The target is the C-terminal domain of the DNA helicase subunit RuvA. Its binding site is a largely helical surface on which a patch of alanine, leucine and tyrosine side chains lies among many acidic ones. Every structure and binding outcome described here is computed, and none has been measured.

The target sequence is: MGRCNGCGLHSHLVIPQDDNKRYLCPVCYENEIEYNETLEAFQEALALGYSPKEALRDLEDCVESSPKALSEIRSVVKYGV

The starting design, a minibinder of 67 residues, is: PSLAELERANPSSVFVRGIVRITDRMADRIIRENGDPGSPRTQARVSSLISRSRAIILDFIERRARQ

Predicted starting complex, target first:
Amino acid sequence: MGRCNGCGLHSHLVIPQDDNKRYLCPVCYENEIEYNETLEAFQEALALGYSPKEALRDLEDCVESSPKALSEIRSVVKYGV
Amino acid sequence: PSLAELERANPSSVFVRGIVRITDRMADRIIRENGDPGSPRTQARVSSLISRSRAIILDFIERRARQ
């Protein structure tokens, strides 16, 4: 049993992260996986030859993509990074 | 395995779902931008894209399976 560093709630099960420097409940653990997978898919789209704008547009059409990751990608596209 | 089979085998993966969708959209664009979708050149471009995307997904699945 431990405290989740993602949501701040106590959980019966926590999963260690970053060499035991933080812990996540199963819900926050899965959210982190989804976030990372969305960013990784964006990176692979660029490697396949998509521009950032095209990659964002197609990932937005994919309702399964993480909203947090898409927000960060939109910032990259809008401000030119 | 086909991209559709890989997607069905990994229904919770945002990565697999995303790569399959991107691949489909890109293949559709390649076909639309050519006047002859049956030409060997157009088919080779689509086939190459699908092969690259399949390799990307298989590598991702292999890395995740090490957990």
């Amino acid at each position: 049993m431990g405290r989740c560093n993602g949501c701040g709630l106590h959980s019966h099960l926590v999963i260690p992260q970053d060499d035991n420097k933080r812990y996540l409940c199963p819900v926050c653990y899965e959210n982190e996986i989804e976030y990372n997978e969305t960013l990784e898919a964006f990176q692979e789209a660029l490697a396949l030859g998509y521009s950032p704008k095209e990659a964002l547009r197609d990932l937005e059409d994919c309702v399964e993509s993480s909203p947090k990751a898409l927000s960060e990608i939109r910032s990259v596209v809008k401000y030119g990074v | 395995p086909s991209l559709a089979e890989l997607e069905r085998a990994n229904p919770s993966s945002v990565f697999v779902r995303g790569i399959v969708r991107i691949t489909d959209r890109m293949a559709d664009r390649i076909i639309r931008e050519n006047g002859d979708p049956g030409s060997p050149r157009t088919q080779a471009r689509v086939s190459s894209l699908i092969s690259r995307s399949r390799a990307i997904i298989l590598d991702f699945i292999e890395r995740r399976a090490r957990q």

The binder engages mainly through its second helix. Its Phe15, Ile19, Ile22 and Met26 cover a stretch of the target that includes Ala41, Ala45, Leu48, Tyr50 and Leu59, while its Arg17, Arg25 and Arg29 pair with surrounding carboxylates. The third helix adds Ile56, Phe60 and Arg64. Each candidate is made by editing the best design so far, the incumbent, and is compared with it. The starting design is the first incumbent.

The grip of the Ile19Glu/Leu49Thr candidate is predicted to loosen greatly, and no reliable pose emerges. Ile19 rests against the target's Ala41, whereas Leu49 only grazes its Leu48. A carboxylate on a nonpolar patch near the target's Glu44 is the likelier cause, although neither edit is tested alone.

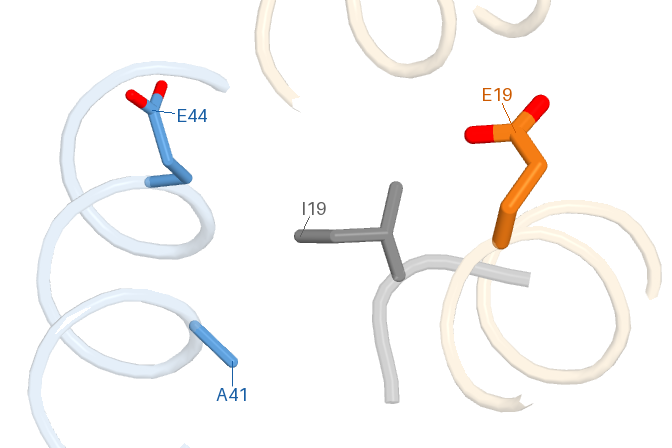
Ile19Glu laid onto the incumbent's pose near target Ala41 and Glu44, with the old side chain gray, the new one orange and target residues blue. The close-ups each come from a single predicted structure, whose polar contacts are dashed; some don't hold up in repeat predictions, and the text doesn't count them.

Following Arg21Trp/Ile22Trp, predicted binding is greatly reduced, again without a dependable pose. Arg21 is marginal to the interface, near the target's Cys62, but Ile22 sits among its Ala45, Tyr50 and Leu59. An indole may be too large for that space, though either tryptophan could contribute.

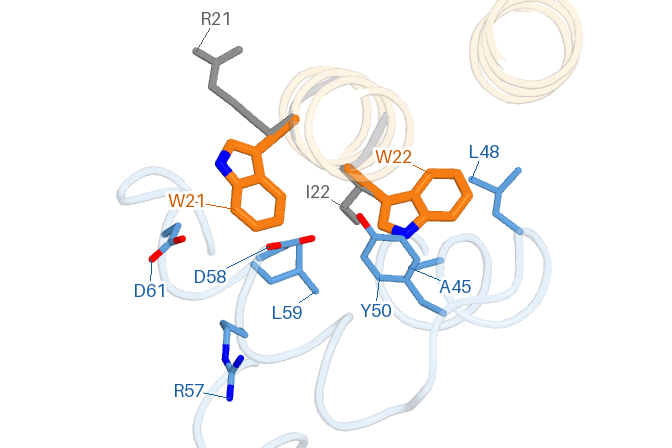
Arg21Trp/Ile22Trp laid onto the incumbent's pose, with target Ala45, Tyr50, Leu59 and their neighbours.

Once Ile22Ala is made, the binder is expected to grip more loosely than the incumbent does. It also adopts a different pose, in which Ala22 meets the target's Glu40 and Gln43 instead of the hydrophobic cluster around Tyr50. The bulk of isoleucine therefore appears to help hold the helix in place.

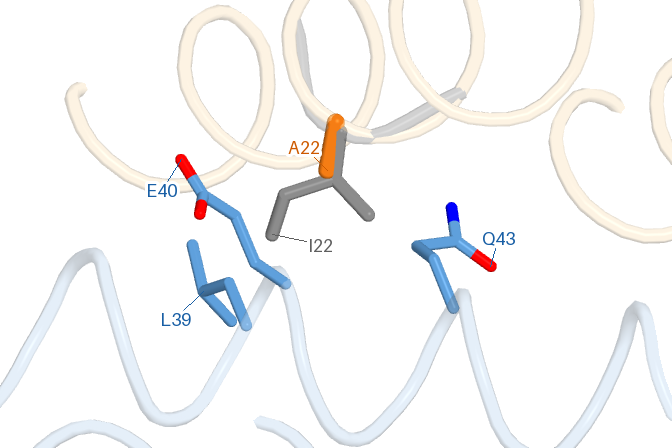
Ile22Ala, with the old binder laid onto the new pose beside target Leu39, Glu40 and Gln43.

Ser13Asn/Arg17Trp strongly destabilizes the modelled complex, which has no trustworthy pose. In the incumbent, Ser13 hydrogen-bonds to the target's Glu37 and Arg17 forms a salt bridge with its Glu64. Tryptophan cannot supply that charge, and asparagine may misplace the hydrogen bond, but the two effects cannot be separated.

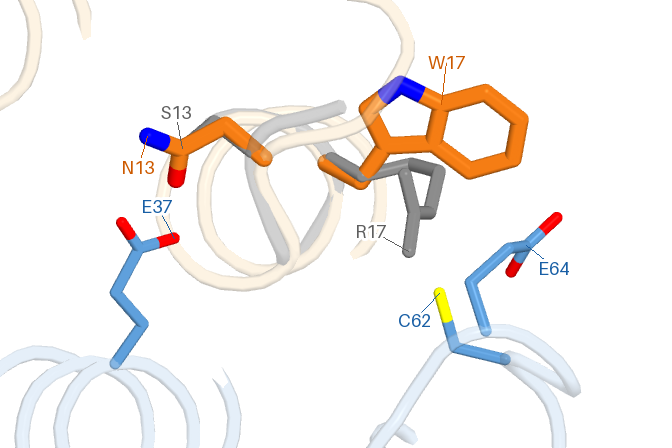
Ser13Asn/Arg17Trp laid onto the incumbent's pose near target Glu37, Cys62 and Glu64.

Introduced into the incumbent, Gln67Asn produces a predicted loss in binding. Neither amide makes a lasting contact with the target from this terminal position. The salt bridge between binder Arg29 and target Glu54 disappears, but the contacts do not show how so remote an edit would cause this.

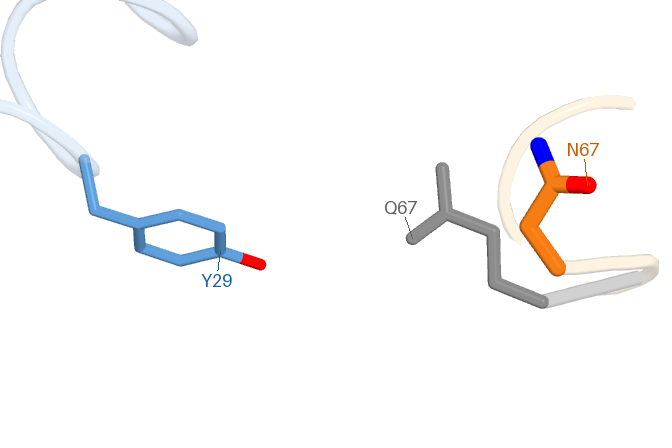
Gln67Asn, shown with target Tyr29.

The computed grip of the Phe15Leu/Arg64Tyr candidate is far looser, and its placement is uncertain. Phe15 lies across the target's Glu37, Glu40, Ala41 and Glu44, and Arg64 pairs with Glu37. Shrinking the ring and removing the charge plausibly weaken the same anchoring region, in unknown proportions.

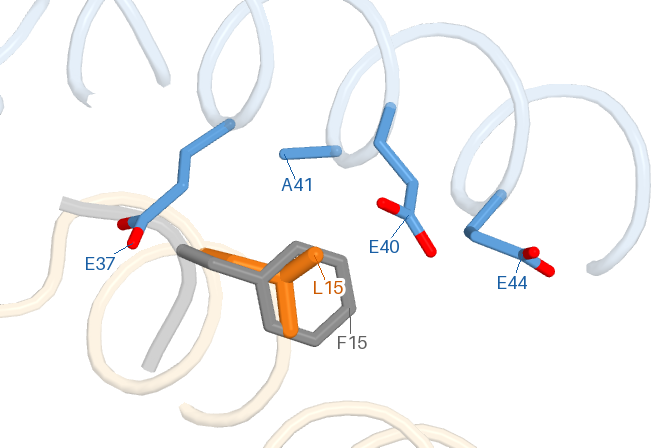
Phe15Leu, shown with target Glu37, Glu40, Ala41 and Glu44.

Following Arg45Glu, predicted binding is enhanced, and this candidate becomes the incumbent. Position 45, in the binder's third helix, makes no persistent target contact with either side chain. The interface thus offers no explanation, and an effect on the binder's own charge balance or fold is only a conjecture.

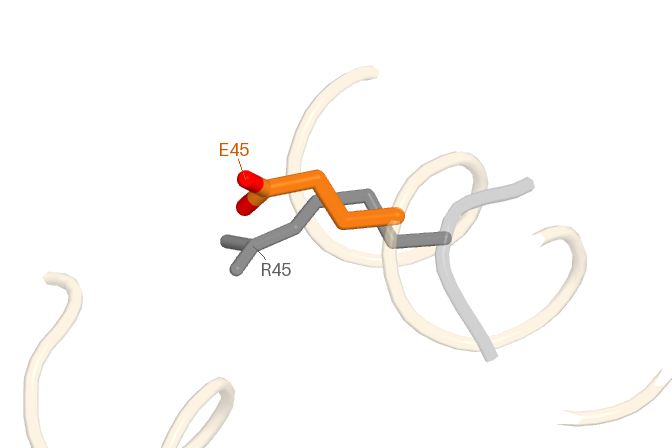
Arg45Glu, with no target residue close enough to be drawn.

With Ala27Val, the binder is expected to grip about as tightly as the incumbent, which is retained. Neither residue engages the target from this second-helix position. Elsewhere, binder Arg17 and Arg21 gain salt bridges with target Glu64 and Asp61, and binder Arg52 reaches target Leu48, all without net benefit.

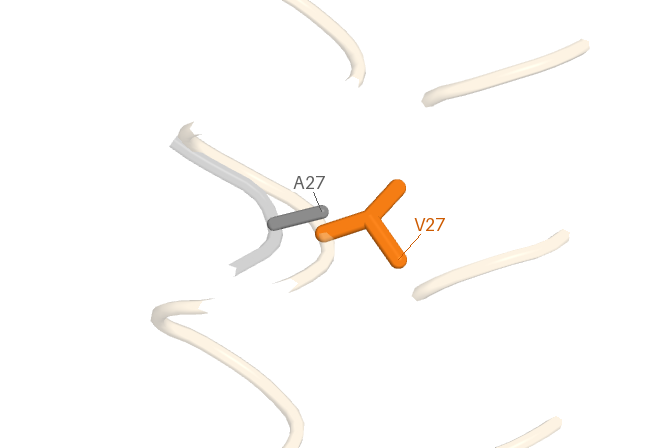
Ala27Val, with no target residue near enough to appear.

Phe60Tyr destabilizes the predicted complex. The ring still leans on the target's Glu37, and the new hydroxyl adds a hydrogen bond to it. Small gains elsewhere do not compensate for whatever is lost. Because Glu37 already has several polar partners, another may not repay the cost of removing a hydroxyl from water.

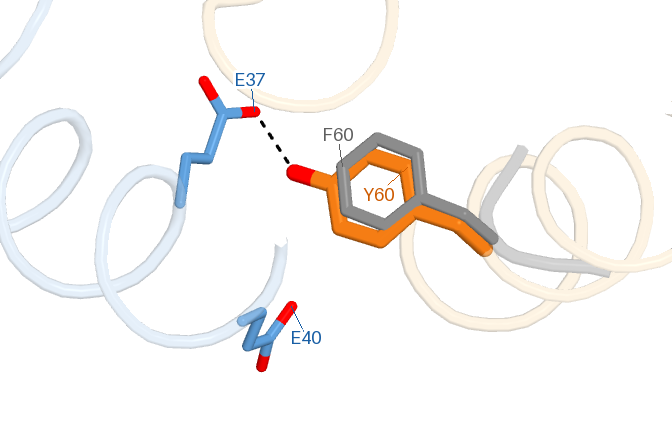
Phe60Tyr, shown with target Glu37 and Glu40.

Gly18Arg produces a large loss in computed binding and leaves no credible pose. Gly18 makes only glancing contact with the target's Leu59. Although a positive charge might seem to suit an acidic target, this part of the helix probably lies too close to the surface to admit arginine.

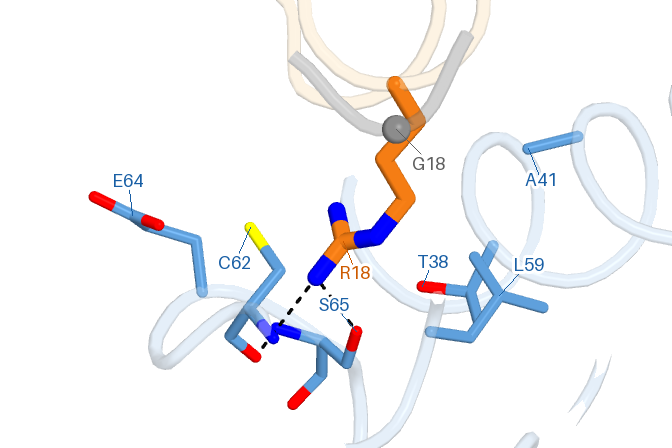
Gly18Arg, shown with target Ala41, Leu59, Cys62 and nearby residues.

The grip of the Gly18Ala/Leu58Glu candidate is predicted to tighten, and both edits are carried forward. Ala18 lightly contacts the target's Ala41 and Cys62 as well as Leu59, while binder position 58 stays out of the interface. Binder Arg17 gains a hydrogen bond to the backbone of target Val63, and Ile22 loses its contact with target Leu59. A methyl group may fill a small gap and favor the helix, but the credit belongs to the pair.

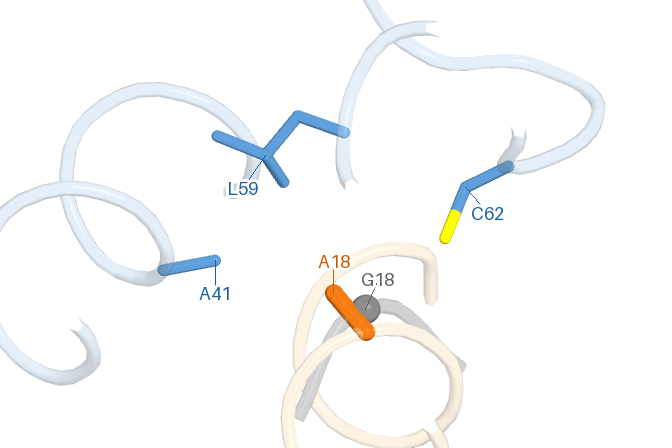
Gly18Ala, shown with target Ala41, Leu59 and Cys62.

Following Ile19Met/Arg25His, modelled binding is enhanced, and this candidate takes over as incumbent. Met19 keeps the contact with the target's Ala41 and extends to Glu44. Arg25 forms salt bridges with target Asp58 and Asp61 but also lies near the like-charged target Arg57, whereas His25 sits against Asp58 and hydrogen-bonds to it. Binder Arg17 also settles against target Cys62. Longer reach and reduced repulsion are both plausible causes, and neither is isolated.

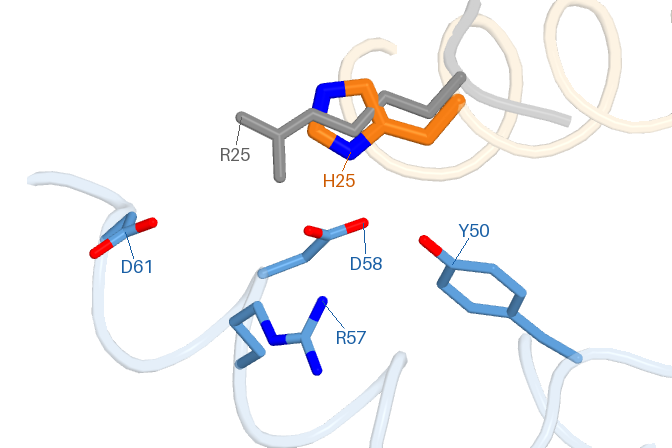
Arg25His, shown with target Tyr50, Arg57, Asp58 and Asp61.

Once Met19Tyr/Ser53Val is made, the binder is expected to grip far more loosely, with no well-defined pose. Met19 spans the target's Ala41 and Glu44, while Ser53 merely brushes its Leu48. Both replacements are bulkier, so either might crowd the interface.

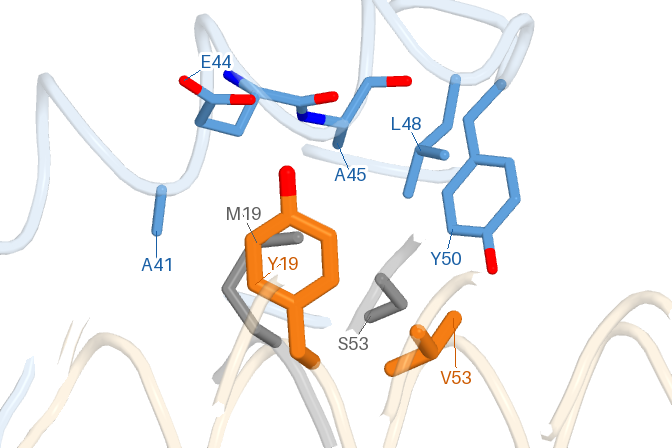
Met19Tyr/Ser53Val laid onto the incumbent's pose near target Ala41, Glu44 and Leu48.

Met19Tyr alone also strongly destabilizes the computed complex, so the preceding loss does not require Ser53Val. Tyr19 lies against the target's Glu44 and hydrogen-bonds to its backbone but gives up Ala41. Despite new contacts from binder Arg21 and Leu49, Arg17 loses target Cys62 and Val63, and Ile56 loses target Leu48. The rigid ring seems to disturb a fit that aliphatic chains accommodate.

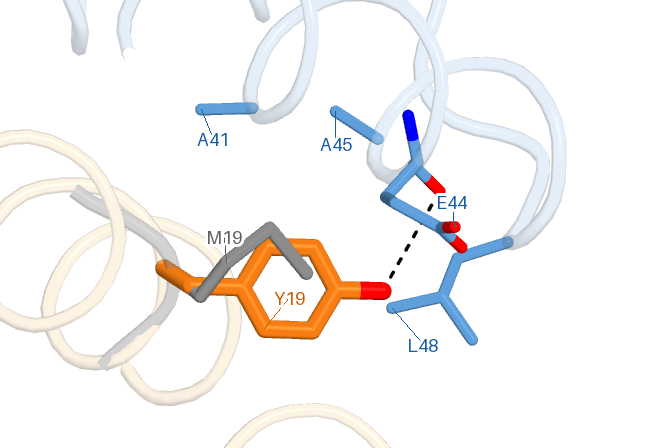
Met19Tyr, shown with target Ala41, Glu44, Ala45 and Leu48.

Introduced into the incumbent, Val14His lowers predicted binding. Val14 lies against the target's Glu64 and hydrogen-bonds through its backbone to Glu37. His14 retains both interactions, spreads further and adds hydrogen bonds to target Thr38 and Ser65. Binder Arg17, however, loses its hold on target Cys62 and Val63, which suggests that the imidazole competes for the same loop.

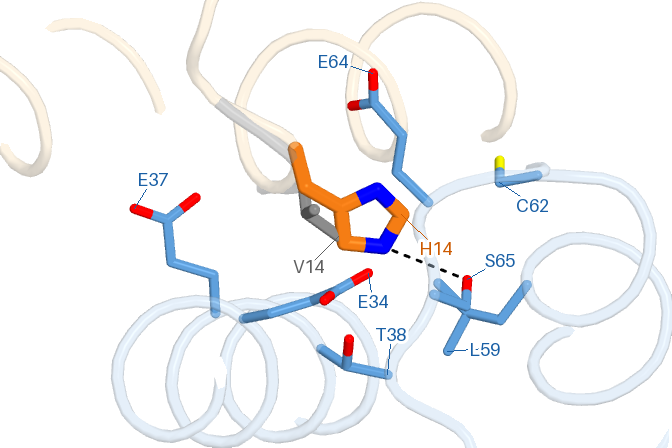
Val14His, shown with target Glu37, Thr38, Cys62, Glu64 and Ser65.

The modelled grip of the Ala18Phe candidate loosens greatly. Where alanine makes light contact, the ring presses against the target's Ala41, Ala45, Ala55, Asp58, Leu59 and Cys62. Binder Val14 and His25 gain contacts, but Met19 leaves target Ala41 and Arg17 leaves the target's loop. As with arginine here, excess bulk probably prevents the helix from seating properly.

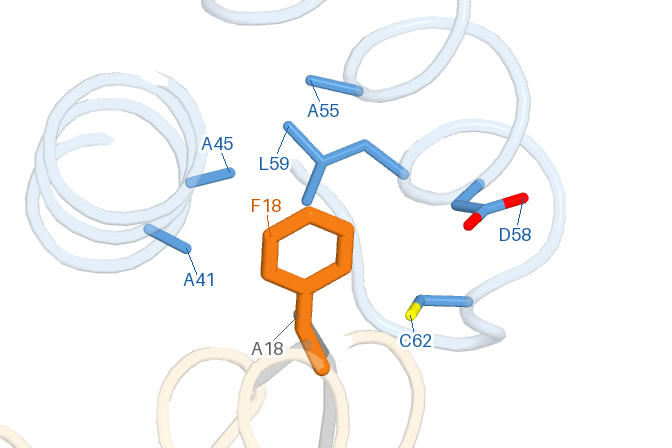
Ala18Phe, shown with target Ala41, Ala45, Ala55, Asp58, Leu59 and Cys62.

Following Arg29Val, predicted binding is essentially unaltered, and the incumbent stands. The salt bridge to the target's Glu54 is lost, and valine makes no lasting contact in its place. This peripheral ion pair appears to contribute little, so its disappearance is also unlikely to explain the result of Gln67Asn.

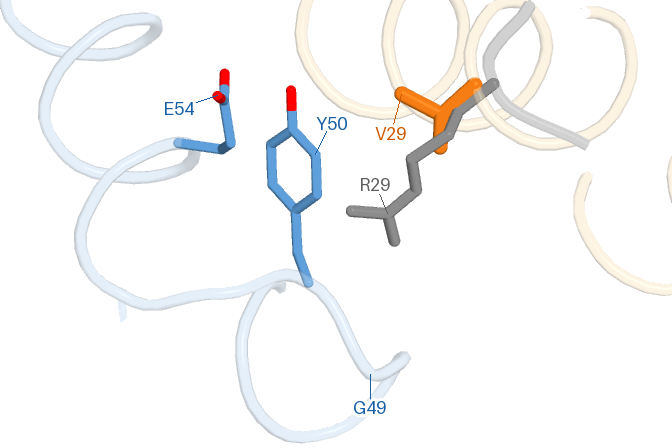
Arg29Val, shown with target Gly49, Tyr50 and Glu54.

The best design overall carries Gly18Ala/Ile19Met/Arg25His/Arg45Glu/Leu58Glu. It is predicted to bind far better than the starting design, and its interface is modelled with confidence.

Its sequence is: PSLAELERANPSSVFVRAMVRITDHMADRIIRENGDPGSPRTQAEVSSLISRSRAIIEDFIERRARQ

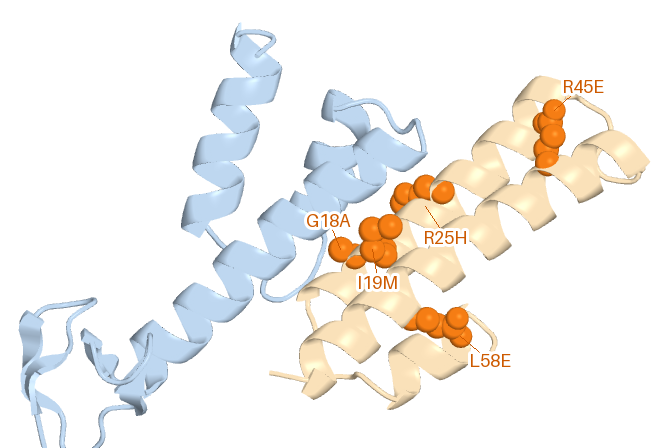
The whole final complex, with the target pale blue, the binder pale orange and the side chains that differ from the start as orange spheres.

The predictions favor a binder whose second helix lies close against the target's nonpolar patch. Binder position 18 suits a very small residue, position 19 an aliphatic chain such as methionine over target Ala41 and Glu44, and position 22 a hydrophobe of isoleucine's size against target Ala45 and Tyr50. Binder Phe15, Met26 and Ile56 extend this surface, although none is tested individually.

Around that core, the favored design surrounds the target's Glu37 with Ser13, the backbone of Val14 and Phe15, the ring of Phe60, and Arg64, while its Arg63 pairs with target Glu40. A compact Val14 appears to leave room for Arg17 to reach target Cys62 and Val63, and His25 offers target Asp58 a hydrogen bond without placing a guanidinium beside target Arg57. The salt bridge from binder position 29 seems dispensable.

The predictions disfavor bulk at binder position 18, tyrosine at 19 or 60, histidine at 14 and alanine at 22. Glutamate at 19 and tryptophan at 22 are also suspect, on the weaker evidence of paired edits. Additional contacts are a poor guide to predicted affinity on this target, particularly when they come at the expense of those the helix already makes.